Nanobody swaps against Deinococcus YqeK

The target is the bis(5'-nucleosyl)-tetraphosphatase (symmetrical) YqeK from Deinococcus.

Target sequence: MGMDGAAWLAALQRDFPPSGTLAADVDALFAAHGREVTREHVPRVAHEALGLAQRFGVDPLAAQTAALLHDVGGIVSGARMPALCGGLGVPIVPEERQVPMLLHAKLSVVLARELYGVTDTGVLQAVRFHTTLHARPTPLDRVVFLADKLEWDQGGVPPTTPIC

Starting nanobody, numbered sequentially along the chain: QVQLQESGGGLVQAGDSLRLSCAASGRTSRIAGMGWFRQAPGKEREFVAGIGGLLGRAHYADFVKGRFTISRDNVKNTVYLQMNSLKPEDTAVYYCAAQEEFFSLTDENEYDYWGQGTQVTVSS

Predicted starting complex, target first:
């Protein structure tokens, strides 16, 4: 296959084995792939998600886990995402062919489940839909979506409400 | 599309072992994960075990408690459920399922293809 998805994941598992400290694992992964902007973004999203989860009665560990993992698919460049998805058997819809960076959410779910062993349906769903909410978002989906949006939109200015 | 064929069910006594098999055919390169579910008469179908399509990471329902093992033969496109120390409460129709997307292995609604089921009956 042009992009061997199983070999790609096996190499990641070999070179970046999960240590049991997810925040450190994700940080190392972004650093090794030169993703310095995302590397700084993700811990701030996790901080926001933790605060929102505590405030709104959502499981803080689930929110933190989803926030830490929401962008790990971004270690793959946008130009390479379609070929890698093809090799992994990940479906690509027409909108994602037009804007390949949308595939980072699907690749983040693959890494969360296959590399990091995440089994929580809510966490995987929150990662999958962190860029755009689906029709029936859970409270966890909303927390992660909002934390991500607030971090990108802040520009150094605190949000006026937790919901925006 | 994917077709799934279960085999290996039957009647056994409490304490016995069985090995269920699920052979996948068709567009098997689109399989992101596979799982086993079961349904006893009058009960809802419940997750038993699942296995990821790339690294083969296994996940089990709590009631399994180490008695069952899911495994995969990538050459044969076959997934197995080794069931040891069977109990009468394990009596159910066991279904193999496959999903096209890398999503929750434990949520039956995330599975696109289902086998016809194989009966497992455990007598005391």
């Amino acid at each position: 296959m042009g992009m061997d998805g199983a070999a790609w994941l096996a190499a990641l598992q070999r070179d970046f084995p999960p240590s049991g400290t997810l925040a450190a694992d994700v940080d190392a992964l972004f650093a090794a792939h030169g993703r310095e902007v995302t590397r700084e973004h993700v811990p701030r999203v996790a901080h926001e998600a933790l605060g929102l989860a505590q405030r709104f009665g959502v499981d803080p560990l689930a929110a933190q886990t989803a926030a830490l993992l929401h962008d790990v698919g971004g270690i793959v460049s946008g130009a390479r995402m379609p070929a890698l998805c093809g090799g992994l058997g990940v479906p690509i819809v027409p909108e994602e062919r037009q804007v390949p960076m949308l595939l980072h959410a699907k690749l983040s779910v693959v890494l969360a489940r296959e590399l990091y062993g995440v089994t929580d349906t809510g966490v995987l769903q929150a990662v999958r839909f962190h860029t755009t909410l689906h029709a029936r978002p859970t409270p966890l989906d909303r927390v992660v979506f909002l934390a991500d949006k607030l971090e990108w939109d802040q520009g150094g200015v605190p949000p006026t409400t937790p919901i925006c | 599309q994917v077709q799934l064929q279960e085999s290996g069910g039957g009647l056994v006594q409490a304490g016995d072992s069985l090995r269920l098999s699920c052979a996948a055919s068709g567009r098997t390169s689109r399989i992101a994960g596979m799982g086993w579910f079961r349904q006893a008469p009058g009960k809802e179908r419940e997750f038993v075990a699942g296995i990821g399509g790339l690294l083969g990471r296994a996940h089990y329902a709590d009631f399994v408690k180490g008695r069952f093992t899911i495994s995969r033969d990538n050459v044969k496109n076959t997934v197995y459920l080794q069931m040891n120390s069977l109990k009468p409460e394990d009596t159910a129709v066991y279904y193999c399922a496959a999903q096209e997307e890398f999503f929750s292995l434990t949520d039956e609604n995330e599975y696109d293809y289902w086998g016809q089921g194989t009966q497992v009956t455990v007598s005391s």

Every structure and binding outcome here comes from computation, not experiment.

1. Let's talk about F102N. The binder's Phe102, in CDR3, rests against target Val90, Val110, Arg113 and Glu114. The swap is predicted to hurt binding badly, and the candidate has no reliable docked position. A small polar amide probably cannot replace a ring that covers two valines and the aliphatic stems of two charged residues.

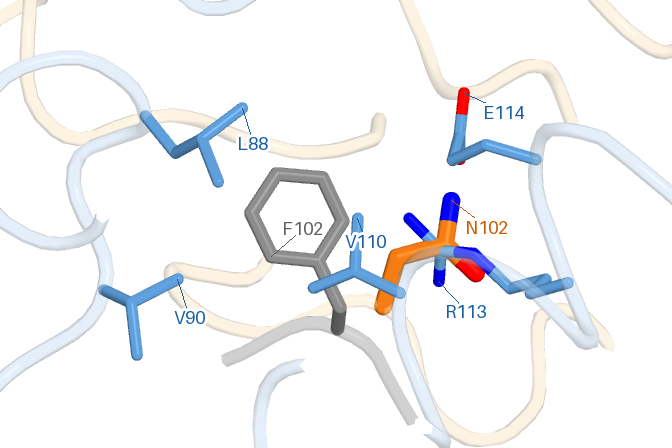
F102N laid onto the earlier pose near target Val90, Val110, Arg113 and Glu114, with the old side chain gray, the new one orange and target residues blue. Each close-up shows one of several predicted models, with close polar atoms joined by dashes; the discussion ignores those that don't recur across predictions.

2. The binder's Leu54, in CDR2, touches target Ala6, Leu9, Leu88 and Glu114, and its backbone hydrogen-bonds to Glu114. With L54F, predicted affinity rises sharply, making this the running best. Phe54 keeps the three hydrophobic partners and the backbone bond, while its neighbor Leu55 now packs against Glu114. Although CDR3 loses some contacts, the broader ring probably fills this nonpolar patch better.

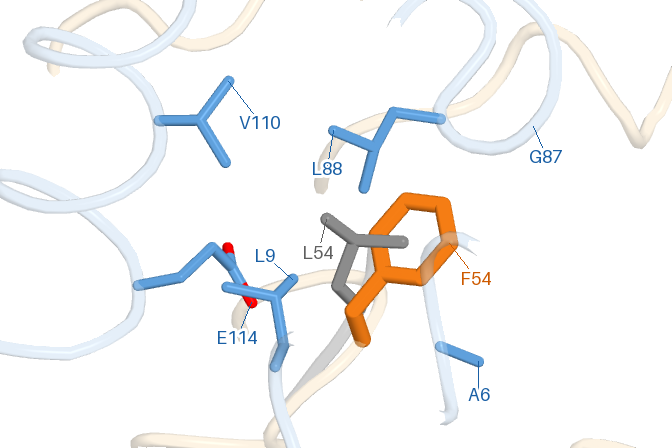
L54F beside target Ala6, Leu9, Leu88 and Glu114.

3. Next come L55K, R57K and F102H together. The binder's Leu55 lies against target Leu9, Gln13, Glu114 and Leu115, Arg57 hydrogen-bonds to the target's Leu115 backbone, and Phe102 covers the valines. The predicted effect is much weaker binding. No convincing complex emerges. Two hydrophobic contacts turn polar at once, a plausible cause, though no single swap can be blamed.

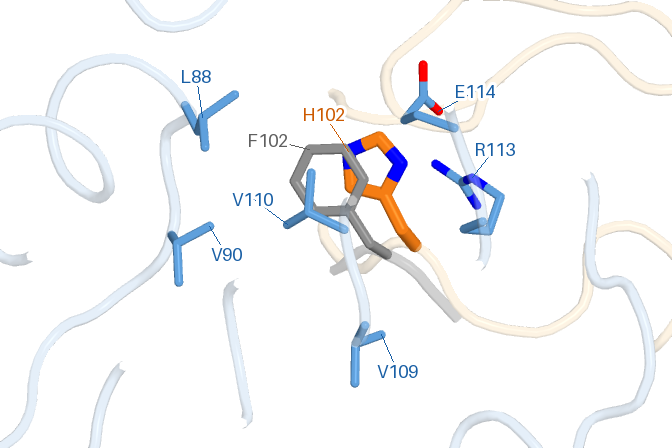
F102H laid onto the earlier pose near target Val90, Val110, Arg113 and Glu114.

4. Consider G52R with F103I. The binder's Gly52 just grazes target Arg113 and Glu114, while Phe103 bonds to Arg113 through its backbone. The pair is predicted to hurt binding severely, leaving the pose uncertain. An arginine may be too bulky where glycine sat, or the branched isoleucine may disturb CDR3.

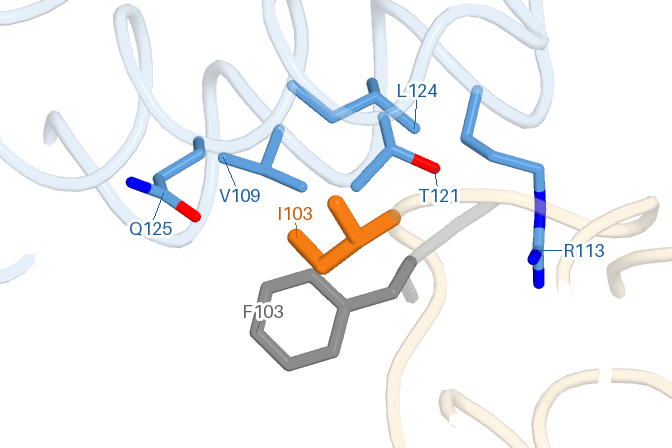
F103I laid onto the earlier pose near target Arg113, Leu124 and Gln125.

5. L55V and R57K shorten two CDR2 residues, one packed against target Leu9 and Leu115, the other reaching Leu115's backbone and Gly117. With both, modelled affinity falls steeply, and the binder finds no dependable placement. Conservative swaps can still lose reach or hydrogen-bond geometry. Both candidates carrying R57K also change Leu55, so the two positions cannot be separated.

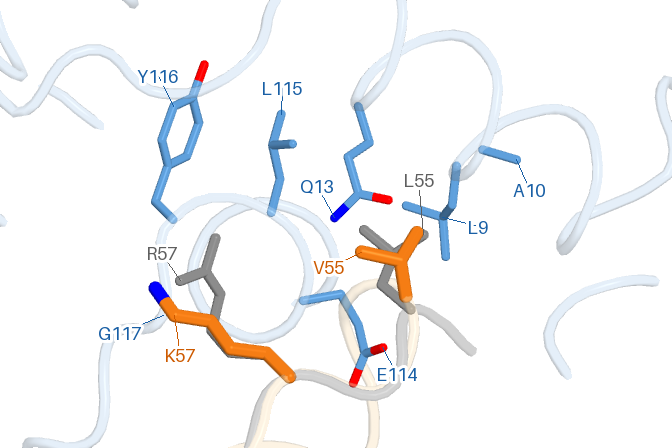
L55V and R57K laid onto the earlier pose near target Leu9, Gln13, Leu115 and Gly117.

6. This candidate combines F54I and S104R. The binder's Phe54 covers target Ala6, Leu9 and Leu88, while Ser104 bonds to the target's Thr119 backbone and touches Thr121. Binding is expected to get far weaker. There is no trustworthy pose to inspect, but isoleucine may cover the patch poorly, and arginine may crowd the threonines.

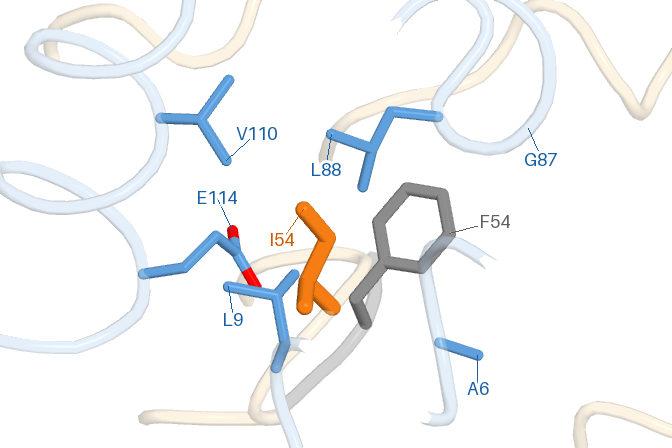
F54I laid onto the earlier pose near target Ala6, Leu9 and Leu88.

7. Let's take S29D, R30S and F54L. In CDR1, Ser29 and Arg30 only brush the target's loop at Gly89, while Phe54 sits on its hydrophobic patch. The set is predicted to hurt binding. Neither new CDR1 residue holds a steady contact, and Leu54 resumes its original ones. Losing the ring probably contributes, though the CDR1 swaps may too.

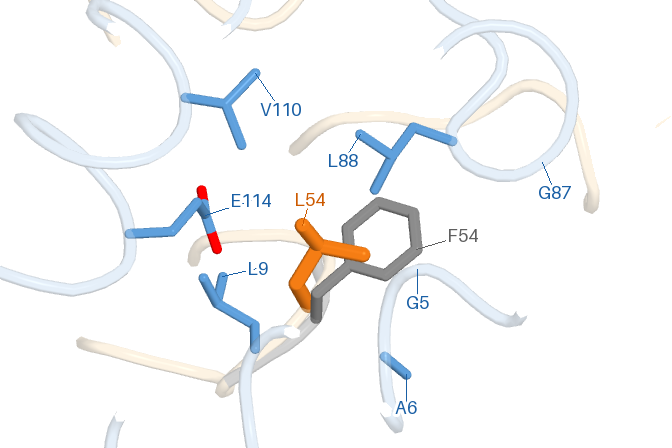
F54L beside target Ala6, Leu9, Leu88 and Glu114.

8. The binder's Ser29 makes only glancing contact with target Gly89. With S29F, computed affinity rises, and this becomes the running best. Phe29 is just as loosely engaged with Gly89, so the contacts do not explain the gain.

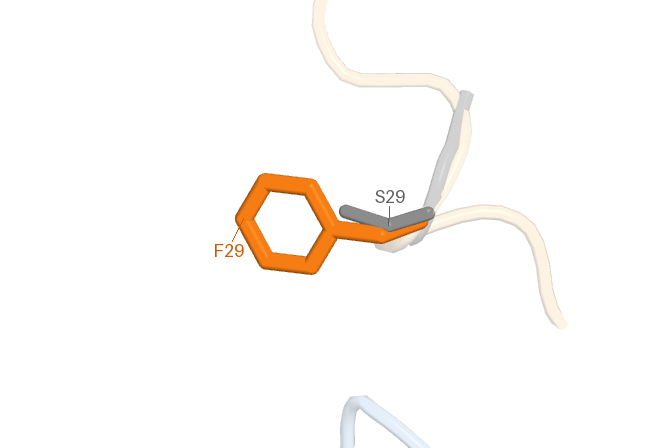
S29F, with no target residue close enough to be drawn.

9. Now G33D joins F54W. The binder's Gly33 skims target Arg113, and Phe54 touches target Gly5, Ala6, Leu9 and Leu88. The computed effect is much weaker binding, with no well-defined complex. Aspartate might pair with arginine in principle, but it may lack room here, or tryptophan may overfill the patch.

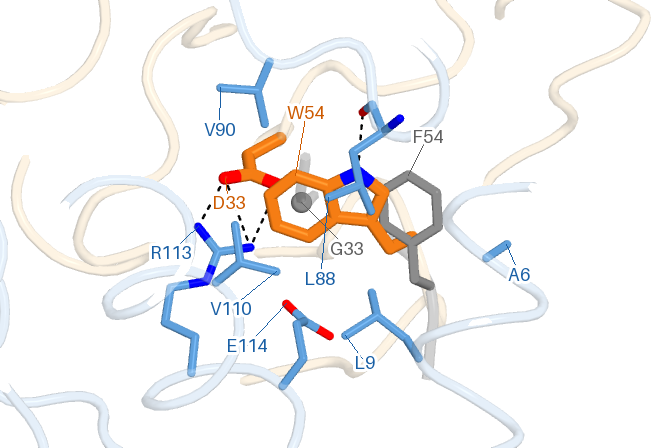
F54W and G33D near target Leu9, Leu88, Arg113 and Glu114.

10. Let's look at G52S, at the binder glycine that grazes target Arg113 and Glu114. It is predicted to hurt binding, even though Ser52 gains a hydrogen bond to Glu114. The bond may not repay the cost of desolvating the hydroxyl or crowding the loop. Together with the arginine candidate, this suggests the position is best left without a side chain.

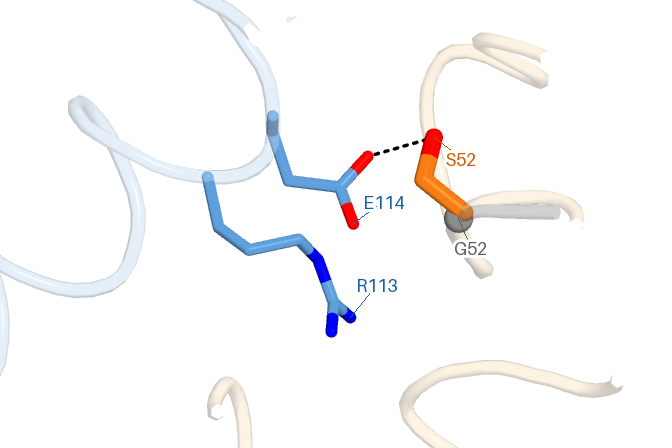
G52S beside target Arg113 and Glu114.

11. Here F54L comes alone, removing the binder's ring from target Gly5, Ala6, Leu9 and Leu88. With it, predicted affinity falls. Leu54 touches Leu9, Leu88 and Glu114 but misses Gly5 and Ala6, and the binder's Gly53 loses its backbone bond to Glu114. The ring apparently covers more of the patch and may steady CDR2.

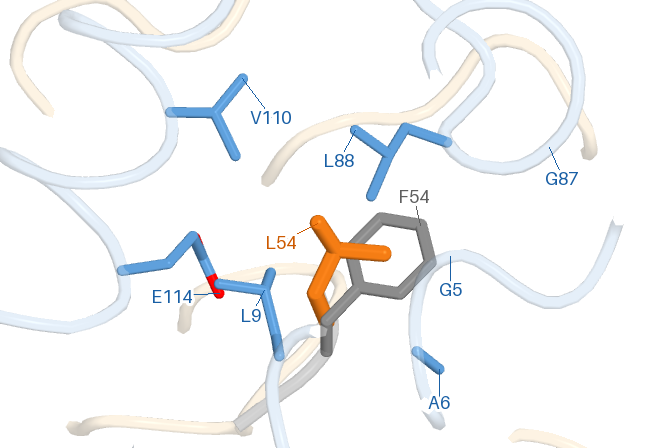
F54L beside target Gly5, Ala6, Leu9 and Leu88.

12. E101G and T106I both fall in CDR3, where Glu101 scarcely meets target Arg113 and Thr106 leans on target Thr119. The predicted effect is stronger binding, and both swaps enter the running best. Their partners stay the same, while the binder's Phe102 adds target Leu88. Glycine may let the loop settle, or isoleucine may suit Thr119's methyl group better; neither swap is tested alone.

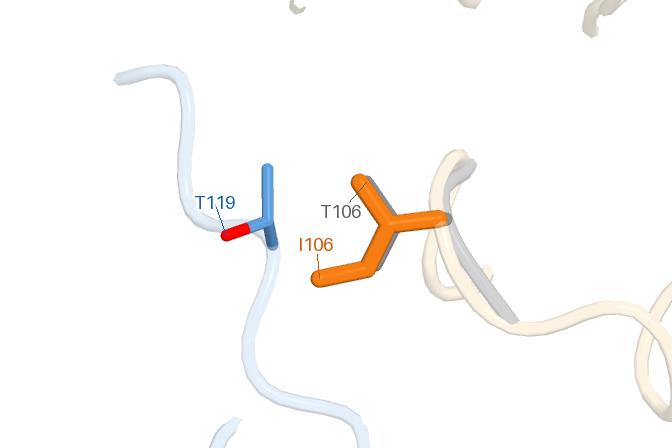
T106I beside target Thr119.

13. Let's turn to F102W. The binder's Phe102 now contacts target Leu88, Val90, Val110, Arg113 and Glu114. The swap is predicted to hurt binding greatly. Trp102 keeps all those partners, but the binder's Gly53 and Phe54 lose their backbone bonds to Glu114. The larger ring probably nudges CDR2 out of place, so size seems to matter here as well as hydrophobicity.

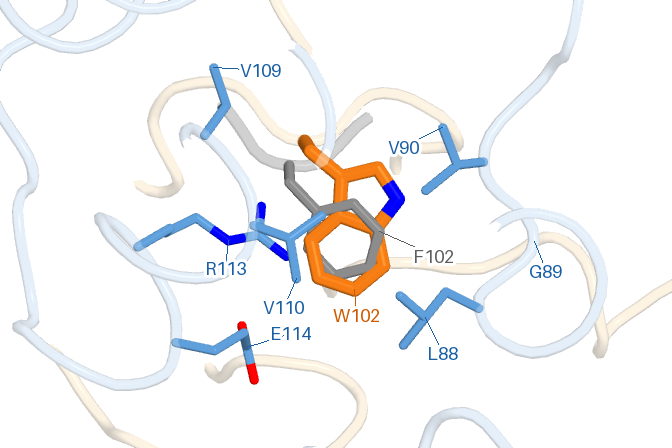
F102W among target Leu88, Val90, Val110, Arg113 and Glu114.

14. This candidate carries G53N, F103Y and E110Y. The backbones of the binder's Gly53 and Phe103 bond to target Glu114 and Arg113 respectively, and its Glu110 hardly reaches target Thr121. With all three, modelled affinity rises, giving a new running best. Asn53 loses its bond, Tyr103 keeps its own, Tyr110 packs against Thr121, and the binder's Arg57 gains a bond to Glu114's backbone. The added contacts may outweigh the loss, but the credit belongs to the set.

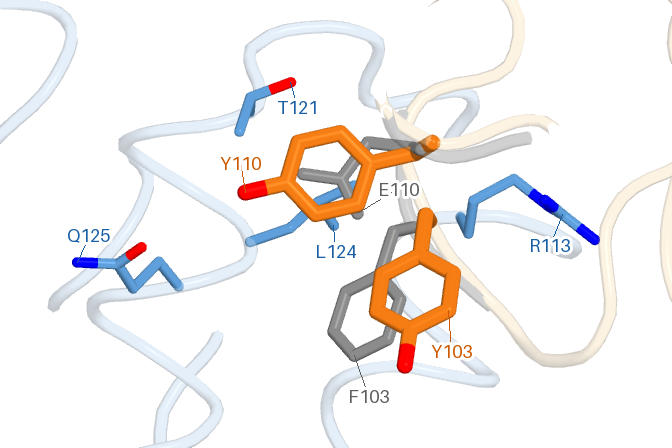
F103Y and E110Y near target Arg113, Thr121, Leu124 and Gln125.

15. Take L55Y, Q99D and D107W together. The binder's Leu55 nestles against target Leu9 and Leu115, while Gln99 and Asp107 hydrogen-bond to target Arg113 and Thr121 respectively. Binding is expected to get far weaker, and no credible pose remains. Two bulky rings and two altered hydrogen-bonding groups offer several possible causes.

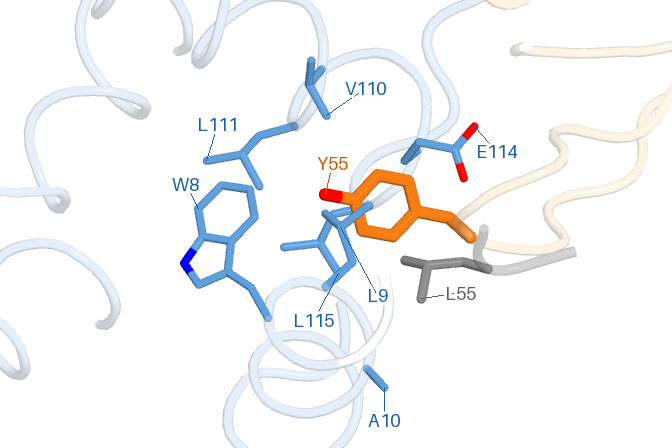
L55Y laid onto the earlier pose near target Leu9, Glu114 and Leu115.

The best design overall is candidate 14, carrying S29F, G53N, L54F, E101G, F103Y, T106I and E110Y. It has a confidently modelled interface and is predicted to bind far better than the starting nanobody.

Final sequence: QVQLQESGGGLVQAGDSLRLSCAASGRTFRIAGMGWFRQAPGKEREFVAGIGNFLGRAHYADFVKGRFTISRDNVKNTVYLQMNSLKPEDTAVYYCAAQEGFYSLIDENYYDYWGQGTQVTVSS

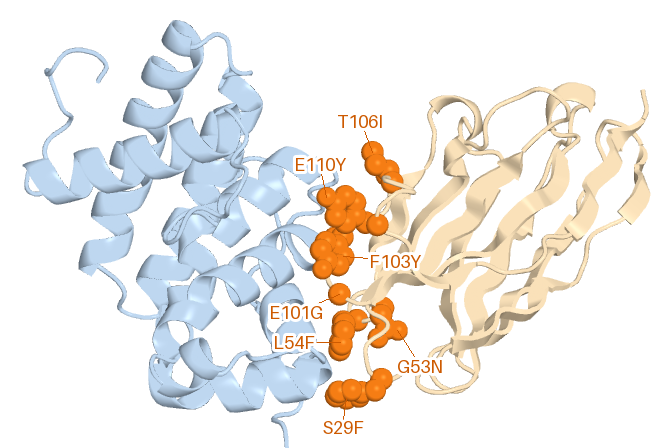
The final complex, with the target pale blue, the binder pale orange and side chains that differ from the start as orange spheres.

The predictions favor phenylalanine at two binder positions: 54, over target Ala6, Leu9 and Leu88, and 102, over target Leu88, Val90 and Val110. Leucine does less well at 54, and both asparagine and tryptophan do much worse at 102.

Between these patches, target Arg113 and Glu114 anchor the hydrogen bonds. Arg113 engages the binder's Gln99 and the backbones of Ala32 and Tyr103, while Glu114 engages the backbones of Phe54 and Leu55. The predictions favor keeping the binder's Gly52, and more tentatively Gly33, Leu55, Arg57, Gln99, Ser104 and Asp107, which were changed only in combinations.

At the edges, Phe29 is favored, and Ile106 and Tyr110 by target Thr119 and Thr121 belong to favorable sets. The things to avoid appear to be polar groups on the hydrophobic patches, oversized rings in the center, and side chains that crowd the backbone bonds.